# Design review: a minibinder against 3-dehydroquinate dehydratase

The binder covered a surface of a gammaproteobacterial 3-dehydroquinate dehydratase made up of an exposed strand edge, the loops around it and one face of a neighboring helix. The binder's first strand paired with that edge, while its second helix lay against the target helix.

Target sequence: MNILVLNGPNLNLLGKREPEIYGSKTLEAILAELTDYANSQNVMLFHFQSNAEHELIDRIQSTLLDSAASNAPIDAIIINPAAFTHTSVALRDALLSVNLPFIEVHLSNVHKRESFRHHSYFSDIAQGVIVGLGEQGYRFALDALITTLQNKNKN

Starting binder, 79 residues: GPPFDPDDPNEEYAMWFFRVEDEDDDDGGEDYFIFTFYLQTETGETALEIEATPAGARSPAFRAFLDLLLRAVDAWLNR

Modelled complex:
Amino acid sequence: MNILVLNGPNLNLLGKREPEIYGSKTLEAILAELTDYANSQNVMLFHFQSNAEHELIDRIQSTLLDSAASNAPIDAIIINPAAFTHTSVALRDALLSVNLPFIEVHLSNVHKRESFRHHSYFSDIAQGVIVGLGEQGYRFALDALITTLQNKNKN
Amino acid sequence: GPPFDPDDPNEEYAMWFFRVEDEDDDDGGEDYFIFTFYLQTETGETALEIEATPAGARSPAFRAFLDLLLRAVDAWLNR
Repeated sequence: MNILVLNGPNLNLLGKREPEIYGSKTLEAILAELTDYANSQNVMLFHFQSNAEHELIDRIQSTLLDSAASNAPIDAIIINPAAFTHTSVALRDALLSVNLPFIEVHLSNVHKRESFRHHSYFSDIAQGVIVGLGEQGYRFALDALITTLQNKNKN
Repeated sequence: GPPFDPDDPNEEYAMWFFRVEDEDDDDGGEDYFIFTFYLQTETGETALEIEATPAGARSPAFRAFLDLLLRAVDAWLNR
């Protein structure tokens, strides 16, 4: 099982301005811990962060090549679109074109409950949306995808 | 009334929306569940709100993800 984690603009600065309440972690540290956890669950984790919309689009599209080549085929996506949440039809269309299940993650509560599906270009097509759990949102998105994909394999 | 106002800018919340795949339902409505955990650091009060369609509530994912959410809540409360 192979899962791709995508992080949008400015998330490379995560942990650089955090207070020392629970241990401020950089994105690199969060992804390293998430990768270790994934490995303990027999899941291969891939990740990519970019501030450039076209680089995120290209990474999503490349999953079509991964399934056809010796690369690891991607089974599902976790995406934190950051600032692209409200602006990127192009990133939305990229996700639709590869037809992979994905979970949308936000570290903070960026939406009111009743309007989150109407103010994100991703929430209406996502398998699920997790907001406001900080870095734990990545872990729970991963657990949700593992649960979902394992149930499909049990026919 | 509820202990939290979801429109209050000082209230914090965590939310988990999940679509339940229904192999026979492709025409009228989505099956889903939503867990909304209201976090209020100033008052110390918390609340959990659950919204689900009947098929969402009966799905195996519902119970599994509620357990995951409760573990997240426990971790948050012990921060």

All structures and binding effects described here were computed, and none was measured. Each step edited the parent sequence, meaning the best design up to that point. Edits were always in the binder, and residues numbered above 100 belong to the target.

## The first strand and its flanking loops

Step 1 put glutamate in place of Asp7, which formed a salt bridge with target Lys112, and tyrosine in place of Trp16, which rested on Ile130 and Phe140. Predicted affinity was far lower, and the binder could not be placed reliably. The longer acid or the smaller ring may have fitted poorly, but their effects were not separated.

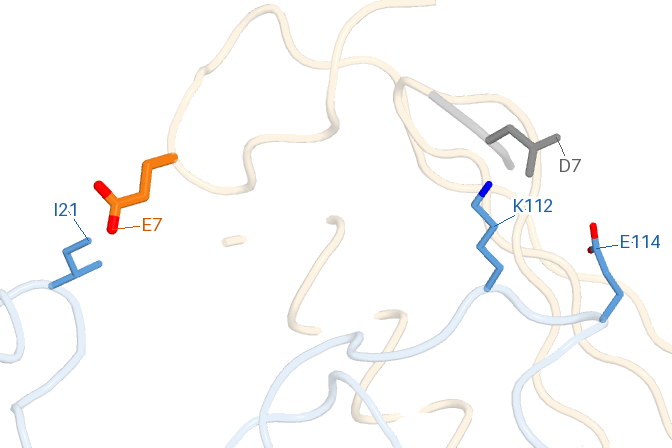
Glutamate in place of Asp7, overlaid on the parent pose near target Lys112 and Glu114, with the old side chain gray, the new one orange and target residues blue. Each close-up shows one of several predicted models, with close polar atoms joined by dashes; the text goes by what most predictions agree on, which may be fewer bonds.

Step 2 tried leucine in place of Met15, which touched target Arg113 and Val131 and shared a backbone hydrogen bond with the latter. Computed binding went down sharply, leaving no dependable pose. Leucine's branching probably suited this spot less well than methionine's slender, flexible chain.

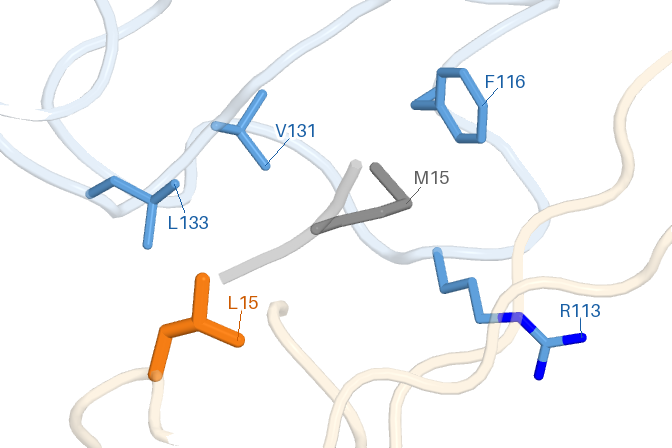
Leucine in place of Met15, overlaid on the parent pose near target Arg113, Phe116 and Val131.

Step 3 combined phenylalanine in place of Tyr13 with lysine in place of Glu51. Tyr13 lay against target Asn109 and Lys112 and hydrogen-bonded to the His111 backbone, while Glu51 had no lasting contact. Predicted affinity was much lower, with the binding mode unresolved. Either losing the hydroxyl or reversing the charge could have been responsible.

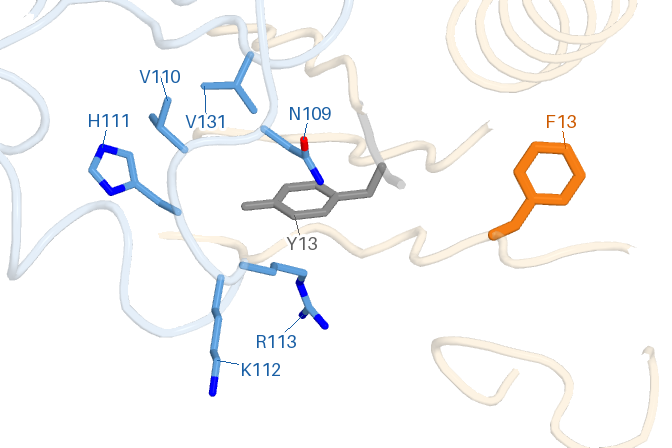
Phenylalanine in place of Tyr13, overlaid on the parent pose near target Asn109, His111 and Lys112.

Step 4 put tryptophan in place of Tyr13, at the same target loop, and arginine in place of Phe17, which met Val129 through both side chain and backbone. Computed binding went up, and this variant became the parent sequence. In a shifted pose, Trp13 lay against Asn109 and His111, and Arg17 kept the backbone bond. Binder Glu23 gained a salt bridge to Lys152, while Met15 and Glu49 lost contact with Arg113. The broader ring may have covered the loop better, though neither edit was tested alone.

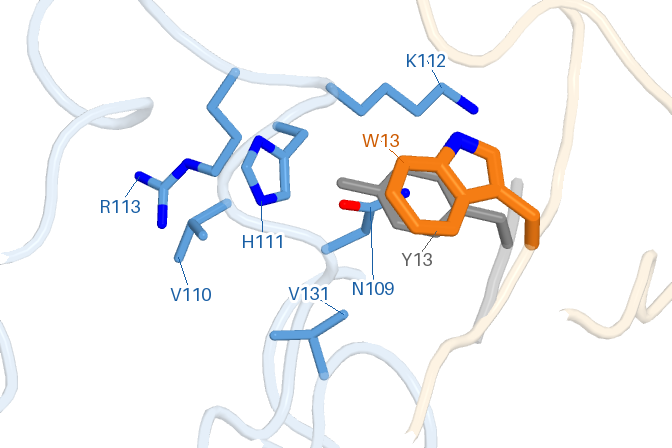
Tryptophan in place of Tyr13, beside target Asn109, His111 and Lys112.

## The target helix and the strand edge

Step 5 introduced serine in place of Arg19, whose backbone paired with target Gln127, and tyrosine in place of Ala61, which touched Asn151. Predicted affinity was lower. Ser19 kept the pairing and added a bond to the Gln127 backbone, while Tyr61 contacted Thr148 and Asn151 and bonded to the backbones of Asn151 and Lys152. These added contacts did not explain the decline.

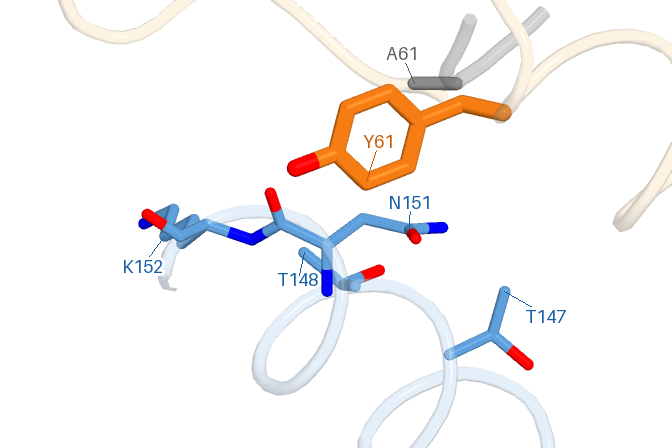
Tyrosine in place of Ala61, near target Thr148, Asn151 and Lys152.

Step 6 tested glutamate in place of Ala61, the small residue against target Asn151. Computed binding went down. Glu61 hydrogen-bonded to Asn151 and the binder's Asp8 backbone to Lys112, but the Glu23 salt bridge disappeared. The new bonds may not have repaid the cost of drawing a charged group out of water.

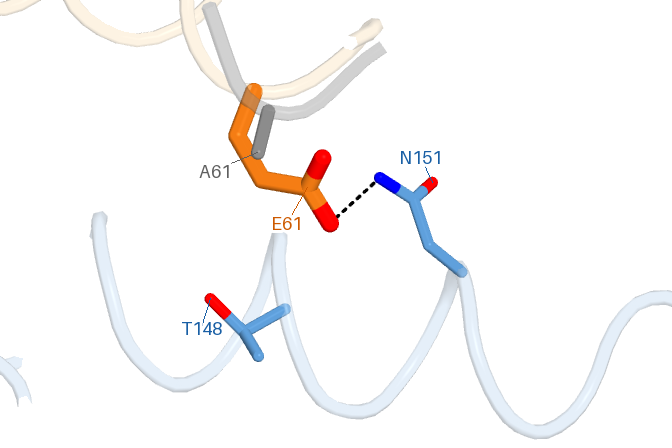
Glutamate in place of Ala61, near target Thr148 and Asn151, with the parent overlaid on the new pose.

Step 7 put asparagine in place of Ala14, which sat against target Gly132 and Leu133, and tyrosine in place of Glu23, the partner of Lys152. The variant had far lower predicted affinity and no trustworthy pose. Crowding at position 14 was a plausible cause, although removing the acid could also have contributed.

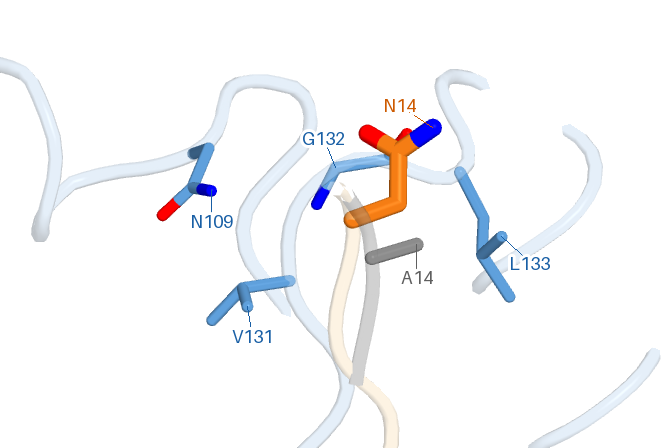
Asparagine in place of Ala14, near target Gly132 and Leu133.

Step 8 paired leucine in place of Arg17, backbone-bonded to target Val129, with asparagine in place of Ala61, next to Asn151. Computed binding went down. Leu17 kept the bond and touched Arg117 and Val129, and Asn61 hydrogen-bonded to Asn151. Binder Trp13 and Met15 reached Arg113, while Glu23 lost its salt bridge. Position 61 may have disfavored larger residues, but the leucine's share was unknown.

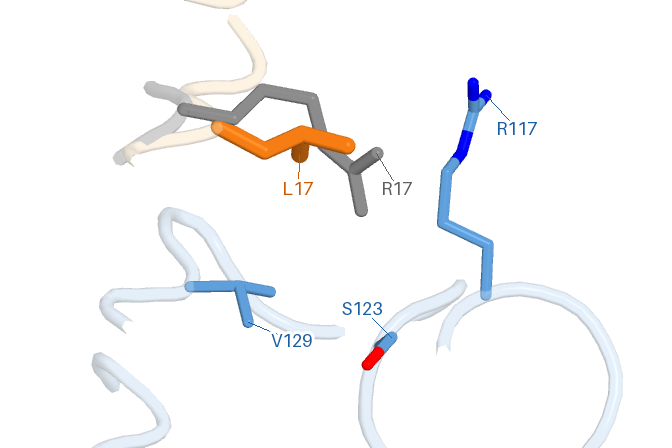
Leucine in place of Arg17, near target Arg117, Ser123 and Val129.

Step 9 tried serine in place of Phe65, which covered Ala144, Thr147 and Thr148 on the target helix. Predicted affinity was far lower, and no convincing complex emerged. A small polar side chain probably left this patch without its hydrophobic partner.

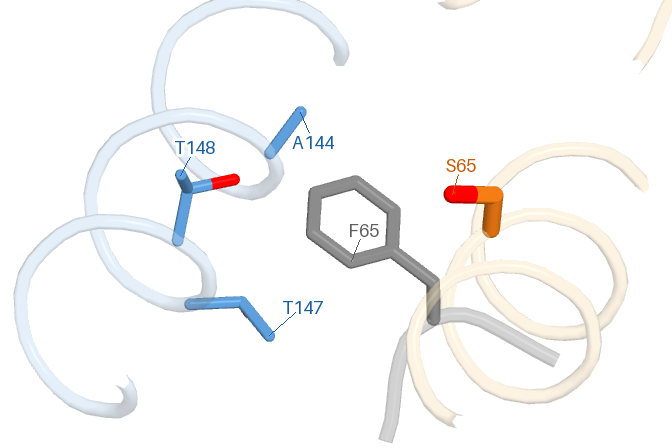
Serine in place of Phe65, facing target Ala144, Thr147 and Thr148.

## The hydrophobic patch and the interface rim

Step 10 put tyrosine in place of Trp16, on target Ile130 and Phe140, and tryptophan in place of Phe18, on Ile103 and Ala144. With this pair, computed binding went down. Both positions kept their partners, and Trp18 also reached Gln127 and Gly128. Binder Trp13 traded Asn109 for Arg113 and the Glu23 salt bridge was lost, suggesting that the redistributed bulk nudged the binder out of its preferred seat.

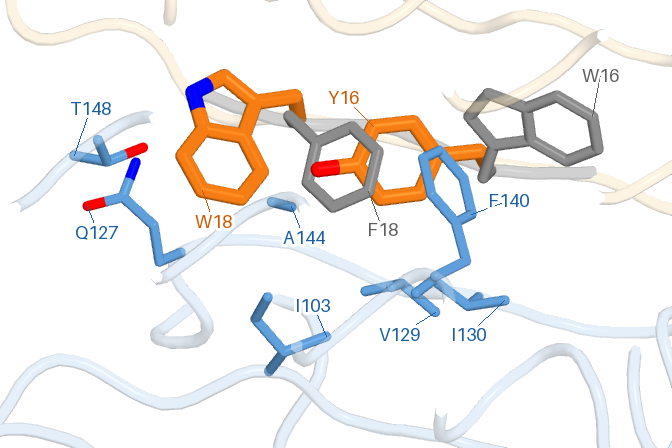
Tyrosine in place of Trp16 and tryptophan in place of Phe18, near target Ile103, Ile130, Phe140 and Ala144.

Step 11 tested asparagine in place of Glu11, which only grazed target Lys112. Predicted affinity was essentially unchanged, and the parent sequence was kept. Asn11 bonded to Lys112 through its own backbone, so the acidic side chain had probably contributed little.

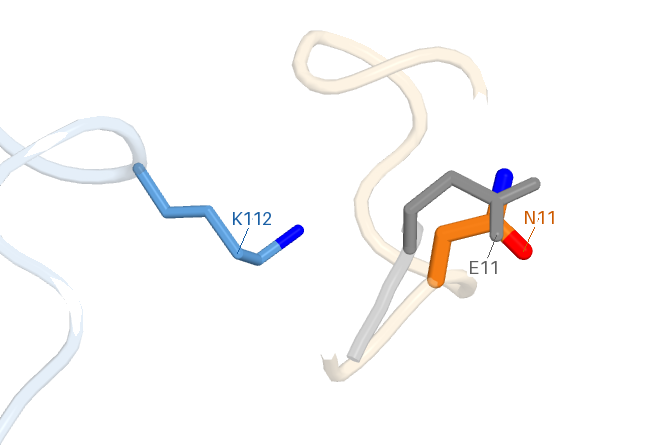
Asparagine in place of Glu11, beside target Lys112.

Step 12 introduced proline in place of Trp16, the mid-strand contact with target Ile130 and Phe140. Computed binding went down steeply, and the binder's position became uncertain. Proline lacks an amide hydrogen and restricts the backbone, so it likely distorted the pairing strand.

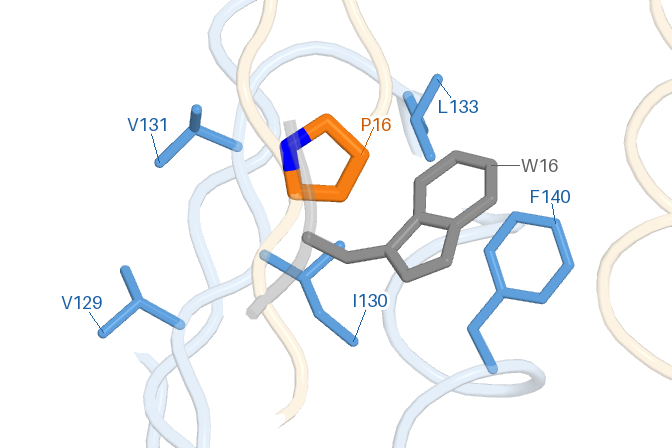
Proline in place of Trp16, near target Val129, Ile130, Val131 and Phe140.

Step 13 put aspartate in place of Gly29, a loop residue with no persistent target contact. Predicted affinity was lower. Asp29 made no stable contact either, so the interface offered no explanation; the loop may have needed glycine's flexibility.

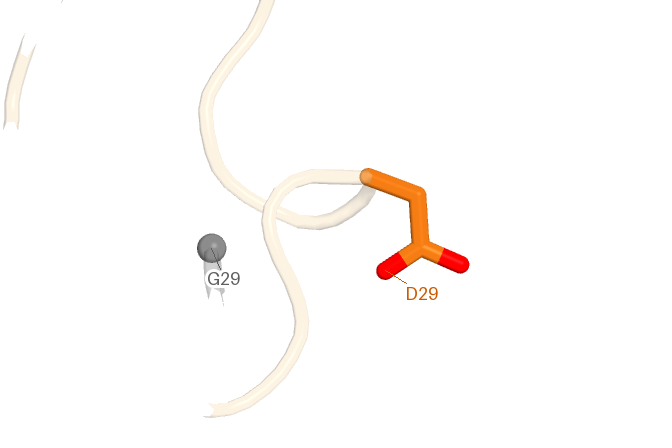
Aspartate in place of Gly29, with the parent overlaid on the new pose and no target residue close enough to draw.

Step 14 combined valine in place of Trp16 with threonine in place of Ala72. Both old residues touched target Phe140, and Trp16 also met Ile130. Computed binding went up, and both edits entered the parent sequence. Val16 kept both partners, and Thr72 added Gln136. The binder's Asp8 backbone bonded to Lys112, while Glu23 lost its salt bridge. Valine's preference for strands or threonine's extra reach may have helped, but neither was isolated.

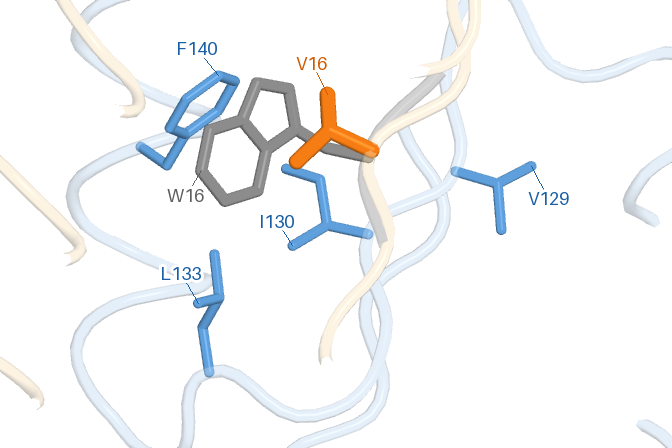
Valine in place of Trp16, near target Ile130 and Phe140.

## The paired strands and the Lys112 loop

Step 15 put isoleucine in place of Met15, which lay on target Val131, and leucine in place of Arg17, which by now hydrogen-bonded to the Ser123 backbone. Predicted affinity came out lower. Backbone pairing with Val131 and Val129 survived, but both side-chain contacts vanished. Binder Phe18 also left Ile130, Phe140 and Ala144 for Gln127, so poorer packing along the strand was a likely cause.

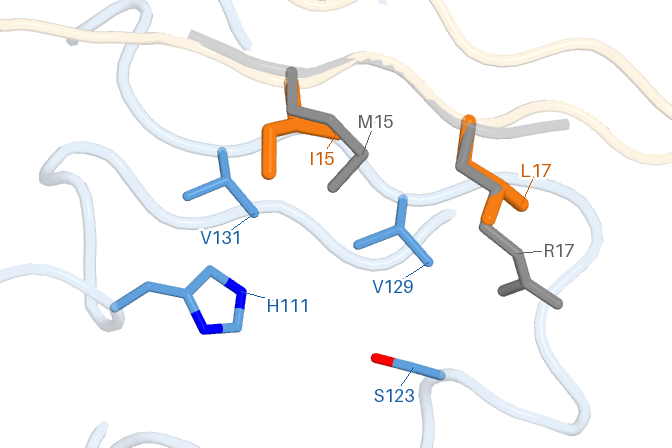
Isoleucine in place of Met15 and leucine in place of Arg17, near target Ser123, Val129 and Val131.

Step 16 tried valine in place of Glu11, whose backbone bonded to target Lys112 in this parent. Computed binding went up, and the edit was kept. Val11 made the same bond, so contacts did not account for the gain. Valine may have steadied the start of the strand better than glutamate or asparagine did.

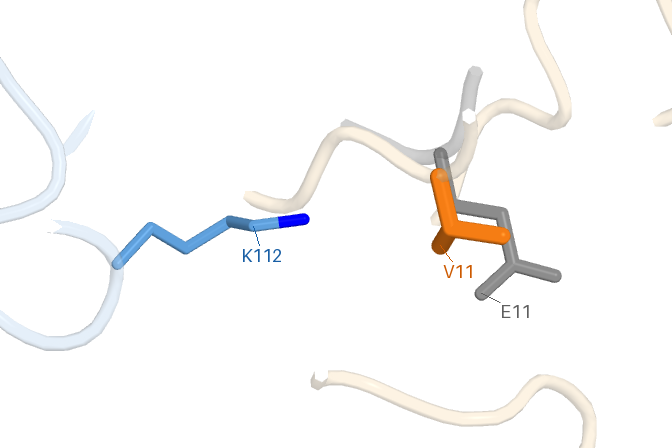
Valine in place of Glu11, beside target Lys112.

## The whole interface

The best design came from step 16 and carried Val11, Trp13, Val16, Arg17 and Thr72. Its predicted affinity was far higher than that of the starting binder, and its interface was modelled with confidence.

Final binder: GPPFDPDDPNVEWAMVRFRVEDEDDDDGGEDYFIFTFYLQTETGETALEIEATPAGARSPAFRAFLDLLLRTVDAWLNR

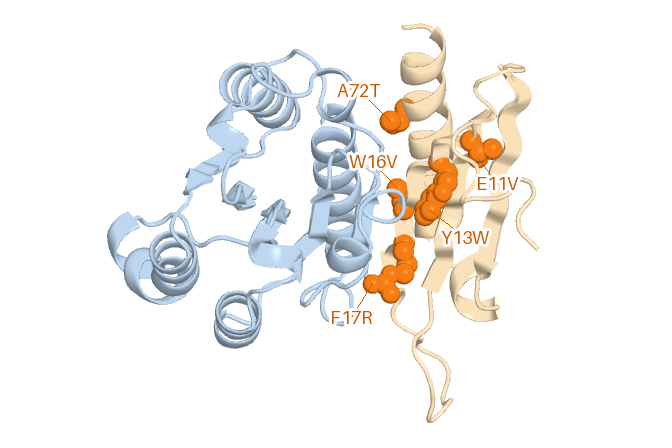
The final complex, with the target pale blue, the binder pale orange and side chains that differ from the start as orange spheres.

The predictions favored a regular binder strand, with positions 15, 17 and 19 backbone-paired to target Val131, Val129 and Gln127. Along it, they favored valine at 11, a small residue at 14 and flexible methionine at 15. Tryptophan at 13 and arginine at 17 were supported as a pair, as were valine at 16 and threonine at 72. The hydrophobic surface around target Ile130, Phe140 and Ala144 was best covered by nonpolar side chains: binder Val16, Phe18, Phe65, Leu68 and Leu69. The Glu23 salt bridge appeared dispensable.

The predictions argued against proline in mid-strand, branched residues at 15, a small polar residue at 65, larger polar residues at 61 and aspartate in place of Gly29. Extra contacts alone did not reliably bring higher predicted affinity.